Interviewer: This site on a nucleotidyltransferase domain-containing protein from Bacillota mixes greasy side chains with charged ones, so a binder has to cover nonpolar surface while accommodating groups that prefer water.

The target sequence is: MRDLSQIKEKIGHLQTFFHQQRQVMTVYIFGSFGTSEQSPLSDIDLAVLFDSNLSLLDELRFAAEVSSVLGRDDVDVINLNKAPVYIQHRAIYSGSRIYEKTPEKTQDFIENVLEEYHDYEFIYRKFQDDCRLGLMEEYLDG

The starting 68-residue minibinder is: MTEEELRAEIRRALRRYERFKRYAIDFLEEEGDDNPDDLNALEELAAWFLEQDINNALKRRYIEQARQ

Folding the sequences together gives this model.
Amino acid sequence: MRDLSQIKEKIGHLQTFFHQQRQVMTVYIFGSFGTSEQSPLSDIDLAVLFDSNLSLLDELRFAAEVSSVLGRDDVDVINLNKAPVYIQHRAIYSGSRIYEKTPEKTQDFIENVLEEYHDYEFIYRKFQDDCRLGLMEEYLDG
Amino acid sequence: MTEEELRAEIRRALRRYERFKRYAIDFLEEEGDDNPDDLNALEELAAWFLEQDINNALKRRYIEQARQ
């Protein structure tokens, strides 16, 4: 279980903010933040499922608002709608869900990800086991 | 963030992207995997990380401008 006590109050503020955003369906926090591998320089990685495509400008505005709510500039917001299935699967399996507007939308997303991930599971699992997978973790954790 | 600083961030992101692609190629070679679908999947992941690096730089610039 991920430890979010460092930002507990801010998580409540984020949930209120996400509820007010009609397009936000599901949010996970993932990466090293709140885990035993966290360092003082770890970014906060948020993976967000939207109900529709956002323009680049809308994504930037959303990310800036999230940074403002958390009072931190080291927050990465990942658009799950556009992410490769490897990242989507990582968010679901390694992340902690901190917001869900509609359980049915979350369930549909998870089912689609698992179906697509199955096609690539062999190569992704082997790649993850290789020492070179650490490079990908550095990108996700900041 | 100045235009010059943004361009420097993009150049750094491109270098990371090229390194990731080289790692993916070497990995598949060591595994004896010549399936083009496997290479395509890893290259798509590399391209996505590049896009994230660029978008994060744009976000920082946007935040700095909004604070003025």

What evidence do we have?

Designer: Every structure and binding outcome here is computed rather than measured. Each mutant is compared with the parent sequence, the best design so far, and only improvements carry forward.

Interviewer: Would Leu42Met+Leu58Tyr bind more weakly than the parent sequence, or more strongly?

Designer: More weakly, most likely. On the binder's second helix, Met42 keeps leucine's contact with target Phe127, but Tyr58 loses the contact with target Leu60. That loss may be the cause, though neither change is tested alone.

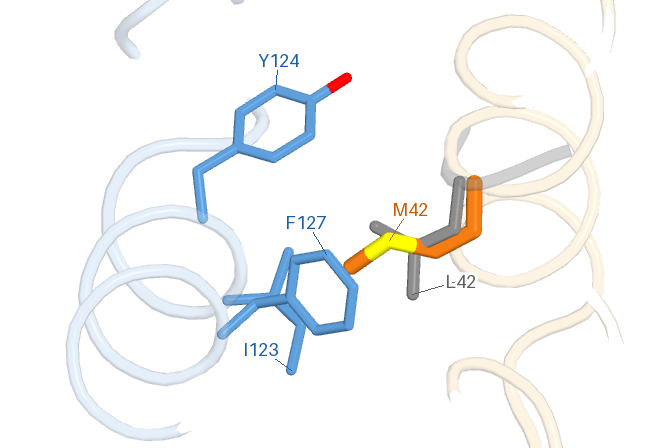
Leu42Met, old side chain gray and new orange, with target Ile123, Tyr124 and Phe127 in blue. Dashes in these pictures mark polar contacts in a single prediction; some don't hold up in repeat predictions, and the text doesn't count them.

Interviewer: How does Phe20Ile+Asp33Lys compare?

Designer: It is predicted to bind more weakly. Ile20, on the first helix, still meets target Phe127 and Leu135, while loop residue 33 stops grazing target Ile123. Elsewhere, binder Arg19 gains a salt bridge, but Glu31 loses its own to target Lys126 and Phe27 leaves target Asp130, so the cost may be indirect.

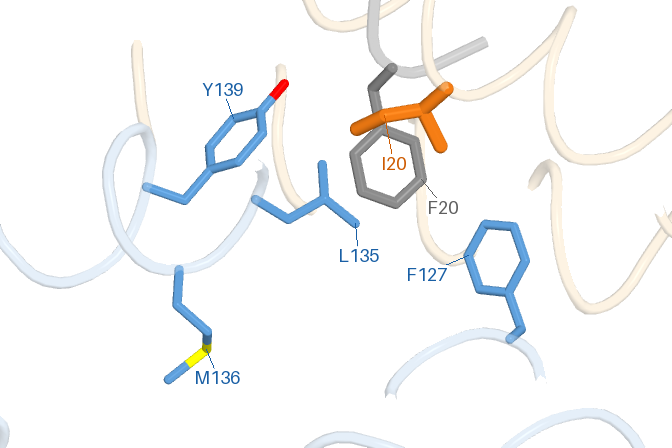
Phe20Ile with target Phe127, Leu135, Met136 and Tyr139.

Interviewer: If Lys59Asn were the only difference, would binding stay the same?

Designer: No, it is expected to decrease. Lys59, on the second helix, lies against target Ala63 and hydrogen-bonds to the backbone of target Val75. Asparagine touches target Leu60 instead, probably too short to reach those partners.

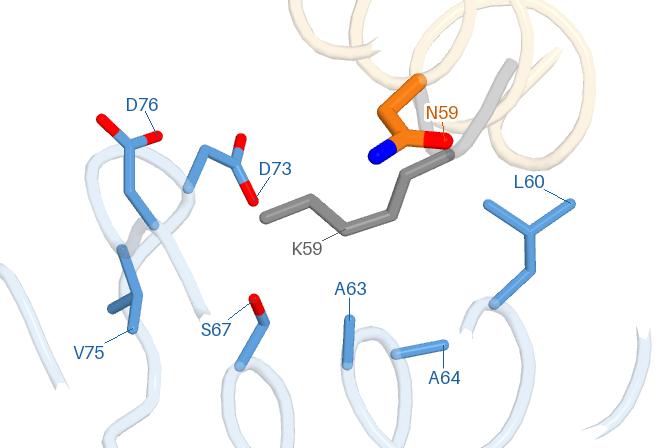
Lys59Asn with target Leu60, Ala63 and Val75.

Interviewer: Would Asp37Ile+Lys59Glu hurt binding?

Designer: Yes, it's predicted to hurt. Glu59 keeps target Ala63, but a carboxylate cannot donate lysine's hydrogen bond to target Val75. On the same helix, residue 37 stops brushing target Tyr120 and Ile63 leaves target Ala64, so the blame may be shared.

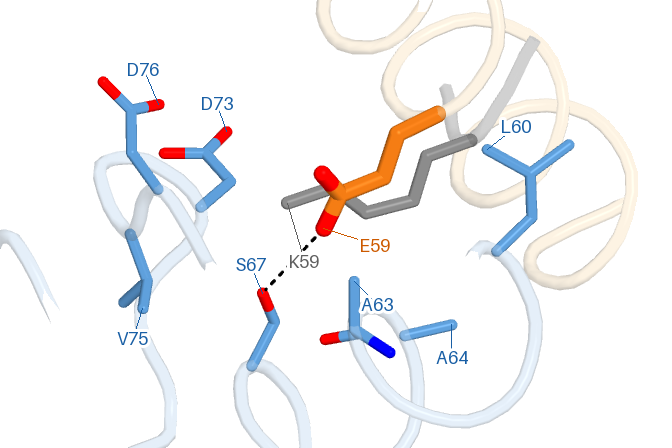
Lys59Glu with target Ala63, Asp73 and Val75.

Interviewer: Does Tyr23Arg+Asp38His raise, lower or preserve binding?

Designer: It raises predicted binding, and both changes enter the parent sequence. On the first helix, Tyr23 hardly reaches target Arg132, whereas arginine rests on target Phe127 and pairs with target Asp130. On the second, His38 keeps target Ile123 and adds Tyr120, while binder Leu42 also gains Ile123. Either change could be responsible.

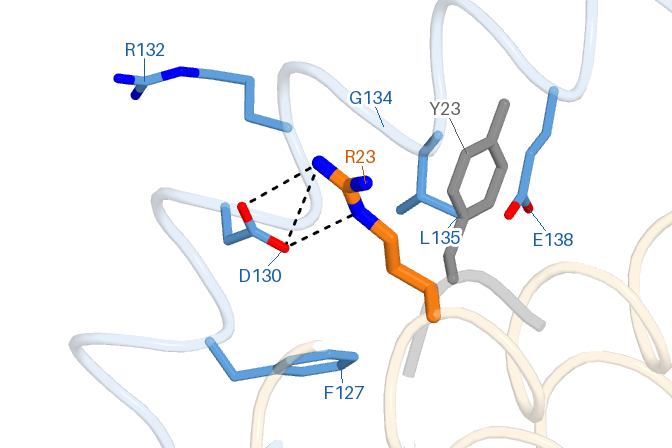
Tyr23Arg with target Phe127, Asp130 and Arg132.

Interviewer: Would Asn56Arg make binding weaker or stronger?

Designer: Stronger, most likely, and it is kept. Asn56, on the second helix, only skims target Asp76. Arginine has the length and positive charge to form a salt bridge there, which plausibly explains the gain.

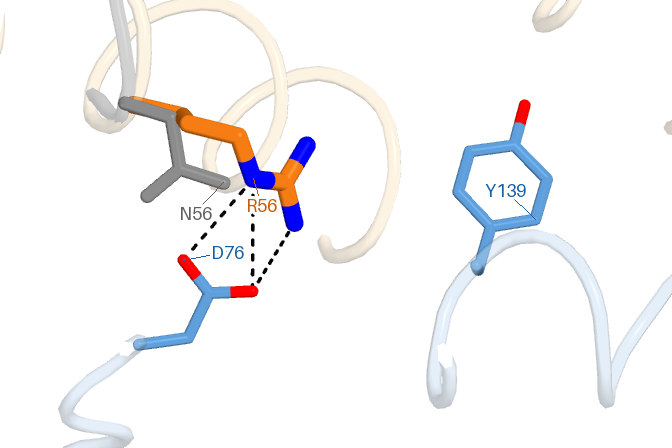
Asn56Arg with target Asp76 and Tyr139.

Interviewer: Describe how Leu42Trp+Leu58Tyr binds relative to the parent sequence.

Designer: Far more weakly, by prediction. Leu42 nestles among target Ile123, Tyr124 and Phe127. Tryptophan keeps only Phe127, and binder Arg23, Ala24 and Phe27 all lose that ring, suggesting crowding. Tyr58 again loses target Leu60, so tryptophan may not be the whole cause.

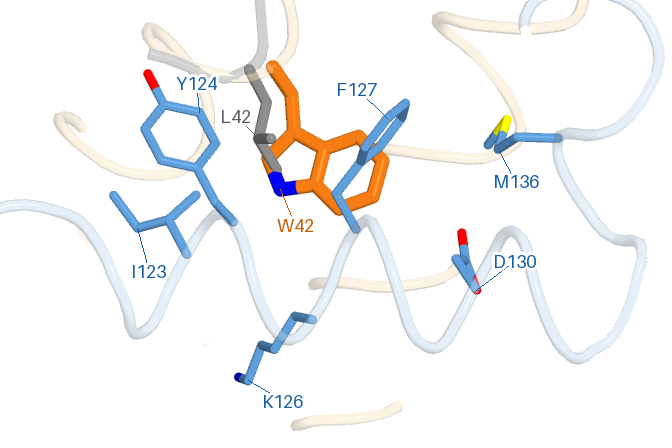
Leu42Trp with target Ile123, Tyr124 and Phe127.

Interviewer: With Lys59Gln alone, would binding remain the same?

Designer: No, it should decrease. Glutamine preserves the contacts with target Ala63 and Val75, but lacks the hydrogen bond that lysine now makes to target Ser67. Losing the positive charge may matter too.

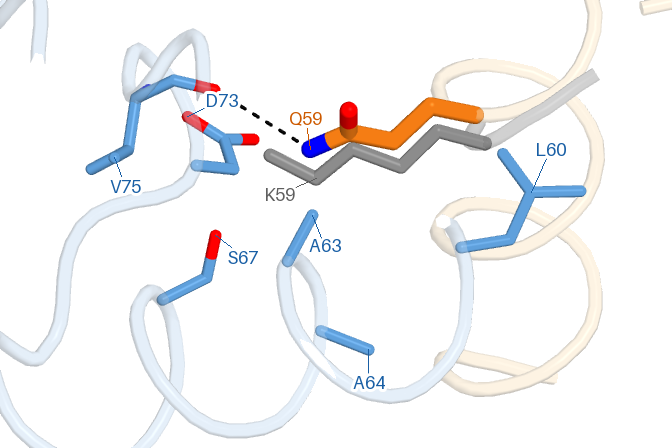
Lys59Gln with target Ala63, Ser67 and Val75.

Interviewer: Would Gln52Arg hurt how the binder sticks?

Designer: No, likely no real effect, so it is not kept. Gln52, on the second helix, just brushes target Ile78. Arginine forms salt bridges with target Asp45 and Asp76 and a hydrogen bond to the backbone of target Tyr139. The contacts don't explain why nothing improves.

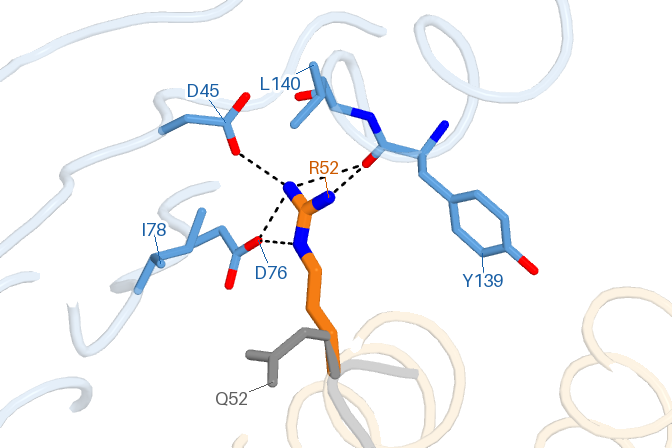
Gln52Arg with target Asp45, Asp76, Ile78 and Tyr139.

Interviewer: Does Phe49Gln raise, lower or preserve binding?

Designer: It preserves modelled binding. Phe49, on the second helix, touches target Ile87, while glutamine finds no lasting partner. That contact seems dispensable here, though phenylalanine stays.

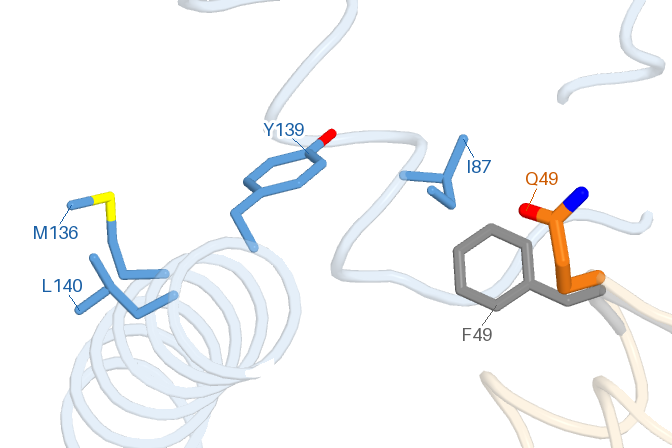
Phe49Gln with target Ile87, Met136 and Tyr139.

Interviewer: Would the Phe20Leu mutant be weaker or stronger?

Designer: Probably neither; the predictions are roughly equal, and Phe20 stays. Both side chains rest on target Phe127, although binder Arg23 loses that contact in the mutant. An aromatic ring appears optional at position 20.

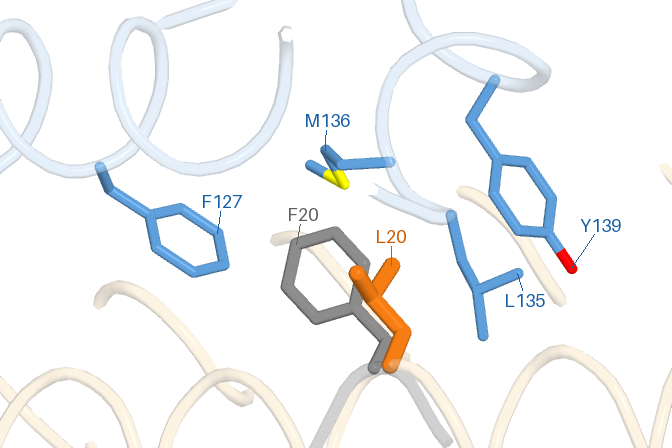
Phe20Leu with target Phe127, Leu135 and Tyr139.

Interviewer: How does Glu30Arg compare with the parent sequence?

Designer: It is predicted to bind more tightly and carries forward. Glu30, on the first helix, holds a negative charge near target Asp130. Arginine turns that repulsion into a salt bridge, the likely benefit. Meanwhile, binder Arg23 replaces Arg19 as the partner of target Glu138.

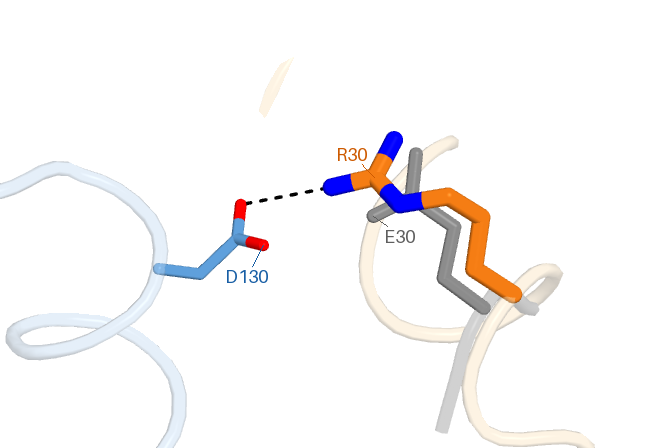
Glu30Arg with target Asp130.

Interviewer: If Lys59Gln were the only change to this new parent sequence, would binding hold steady?

Designer: No, it is computed to fall. Glutamine still touches target Ala63, but this time loses both hydrogen bonds, to target Ser67 and Val75. Lysine's long reach and charged tip seem to suit this spot.

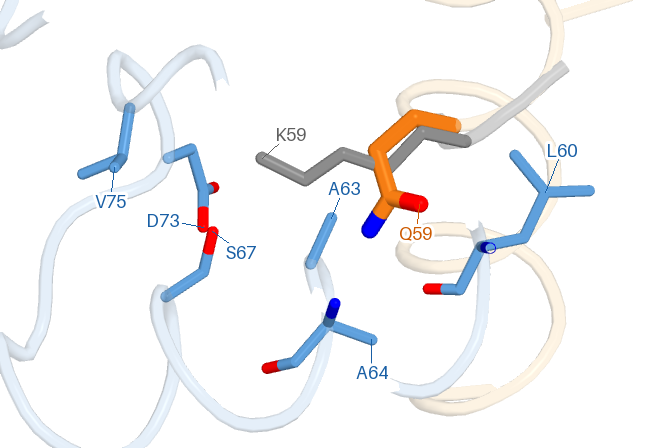
Lys59Gln with target Ala63, Ser67, Asp73 and Val75.

Interviewer: Would Asn55Lys hurt?

Designer: No, little effect is expected, and it is not adopted. Asn55, on the second helix, grazes target Leu56 and Leu60. Lysine settles against target Leu56 and pairs with target Glu59. Perhaps the cost of shedding water offsets that attraction.

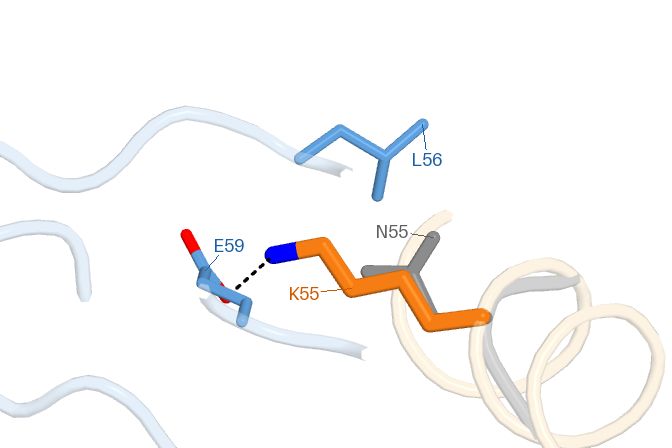
Asn55Lys with target Leu56 and Glu59.

Interviewer: Does Leu45Tyr raise, lower or preserve binding?

Designer: It lowers predicted binding sharply. Leu45, on the second helix, fits against target Pro84, Tyr86, Ile87 and Leu135. Tyrosine trades Leu135 for target Tyr124, and binder Arg19, Phe20 and Arg23 lose contacts too. The larger, polar-tipped ring may disturb how the first helix sits.

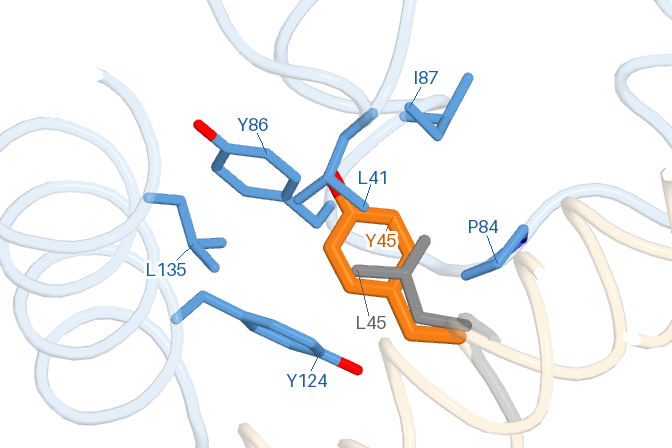
Leu45Tyr with target Pro84, Tyr86, Ile87, Tyr124 and Leu135.

Interviewer: Would Ala24Val bind more weakly or more strongly?

Designer: Probably neither; it is modelled as about equal, so alanine stays. Either residue meets target Phe127 from the first helix, while with valine, binder Leu28 loses target Ile123. The extra bulk brings no evident benefit.

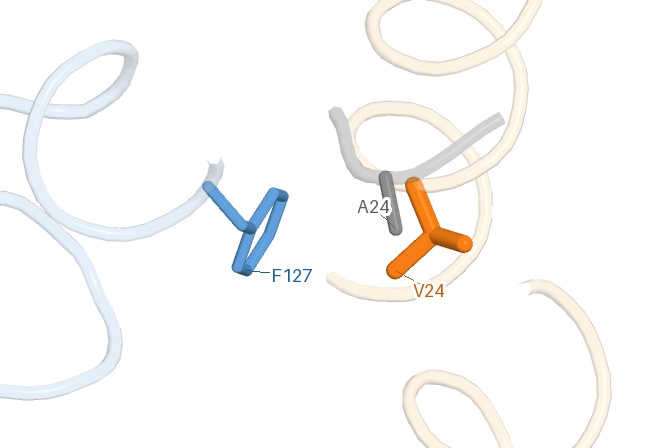
Ala24Val with target Phe127.

Interviewer: Describe how Arg56Leu binds compared with the parent sequence.

Designer: It is expected to bind more weakly. Leucine gives up the salt bridge to target Asp76 and finds no stable contact in return, supporting the idea that this position benefits from a long, positive side chain.

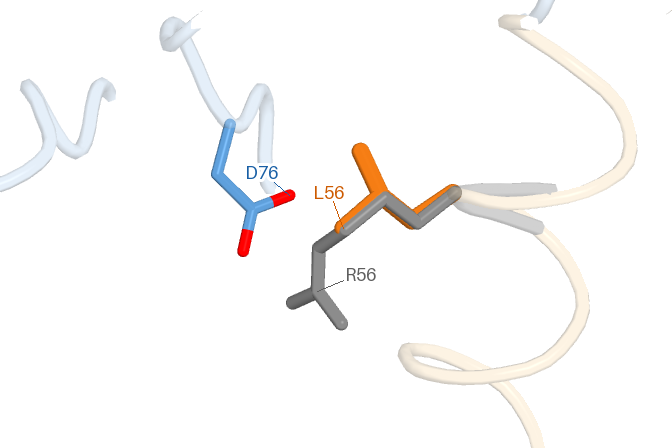
Arg56Leu with target Asp76.

Interviewer: Which design comes out best overall?

Designer: The one carrying Tyr23Arg+Glu30Arg+Asp38His+Asn56Arg. It is predicted to bind far better than the start, with a confidently modelled interface.

Its sequence is: MTEEELRAEIRRALRRYERFKRRAIDFLEREGDDNPDHLNALEELAAWFLEQDINRALKRRYIEQARQ

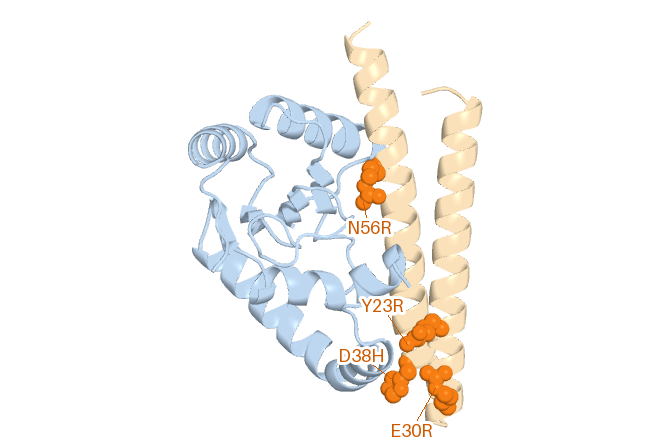
The final complex, target pale blue and binder pale orange, with side chains that differ from the start as orange spheres.

Interviewer: What does this target want from a binder?

Designer: The predictions favor a closely fitted nonpolar core. Binder Phe20, Ala24, Phe27 and Leu42 surround target Phe127, Leu45 and Trp48 cover target Pro84 and Ile87, and Leu58 and Tyr62 meet target Leu60. Leucine at 20, valine at 24 and glutamine at 49 are tolerated without gain.

Around that core, they favor long, positive side chains: arginine at 30 for target Asp130, arginine at 56 for target Asp76, and lysine at 59 for target Ser67 and the Val75 backbone. Binder Arg23 and His38 are favored as a pair. New salt bridges don't always pay, as positions 52 and 55 show.

They argue against glutamate at 30, tyrosine at 45, leucine at 56, and asparagine, glutamate or glutamine at 59. They also disfavor Phe20Ile combined with Asp33Lys, and Leu58Tyr combined with methionine or, especially, tryptophan at 42.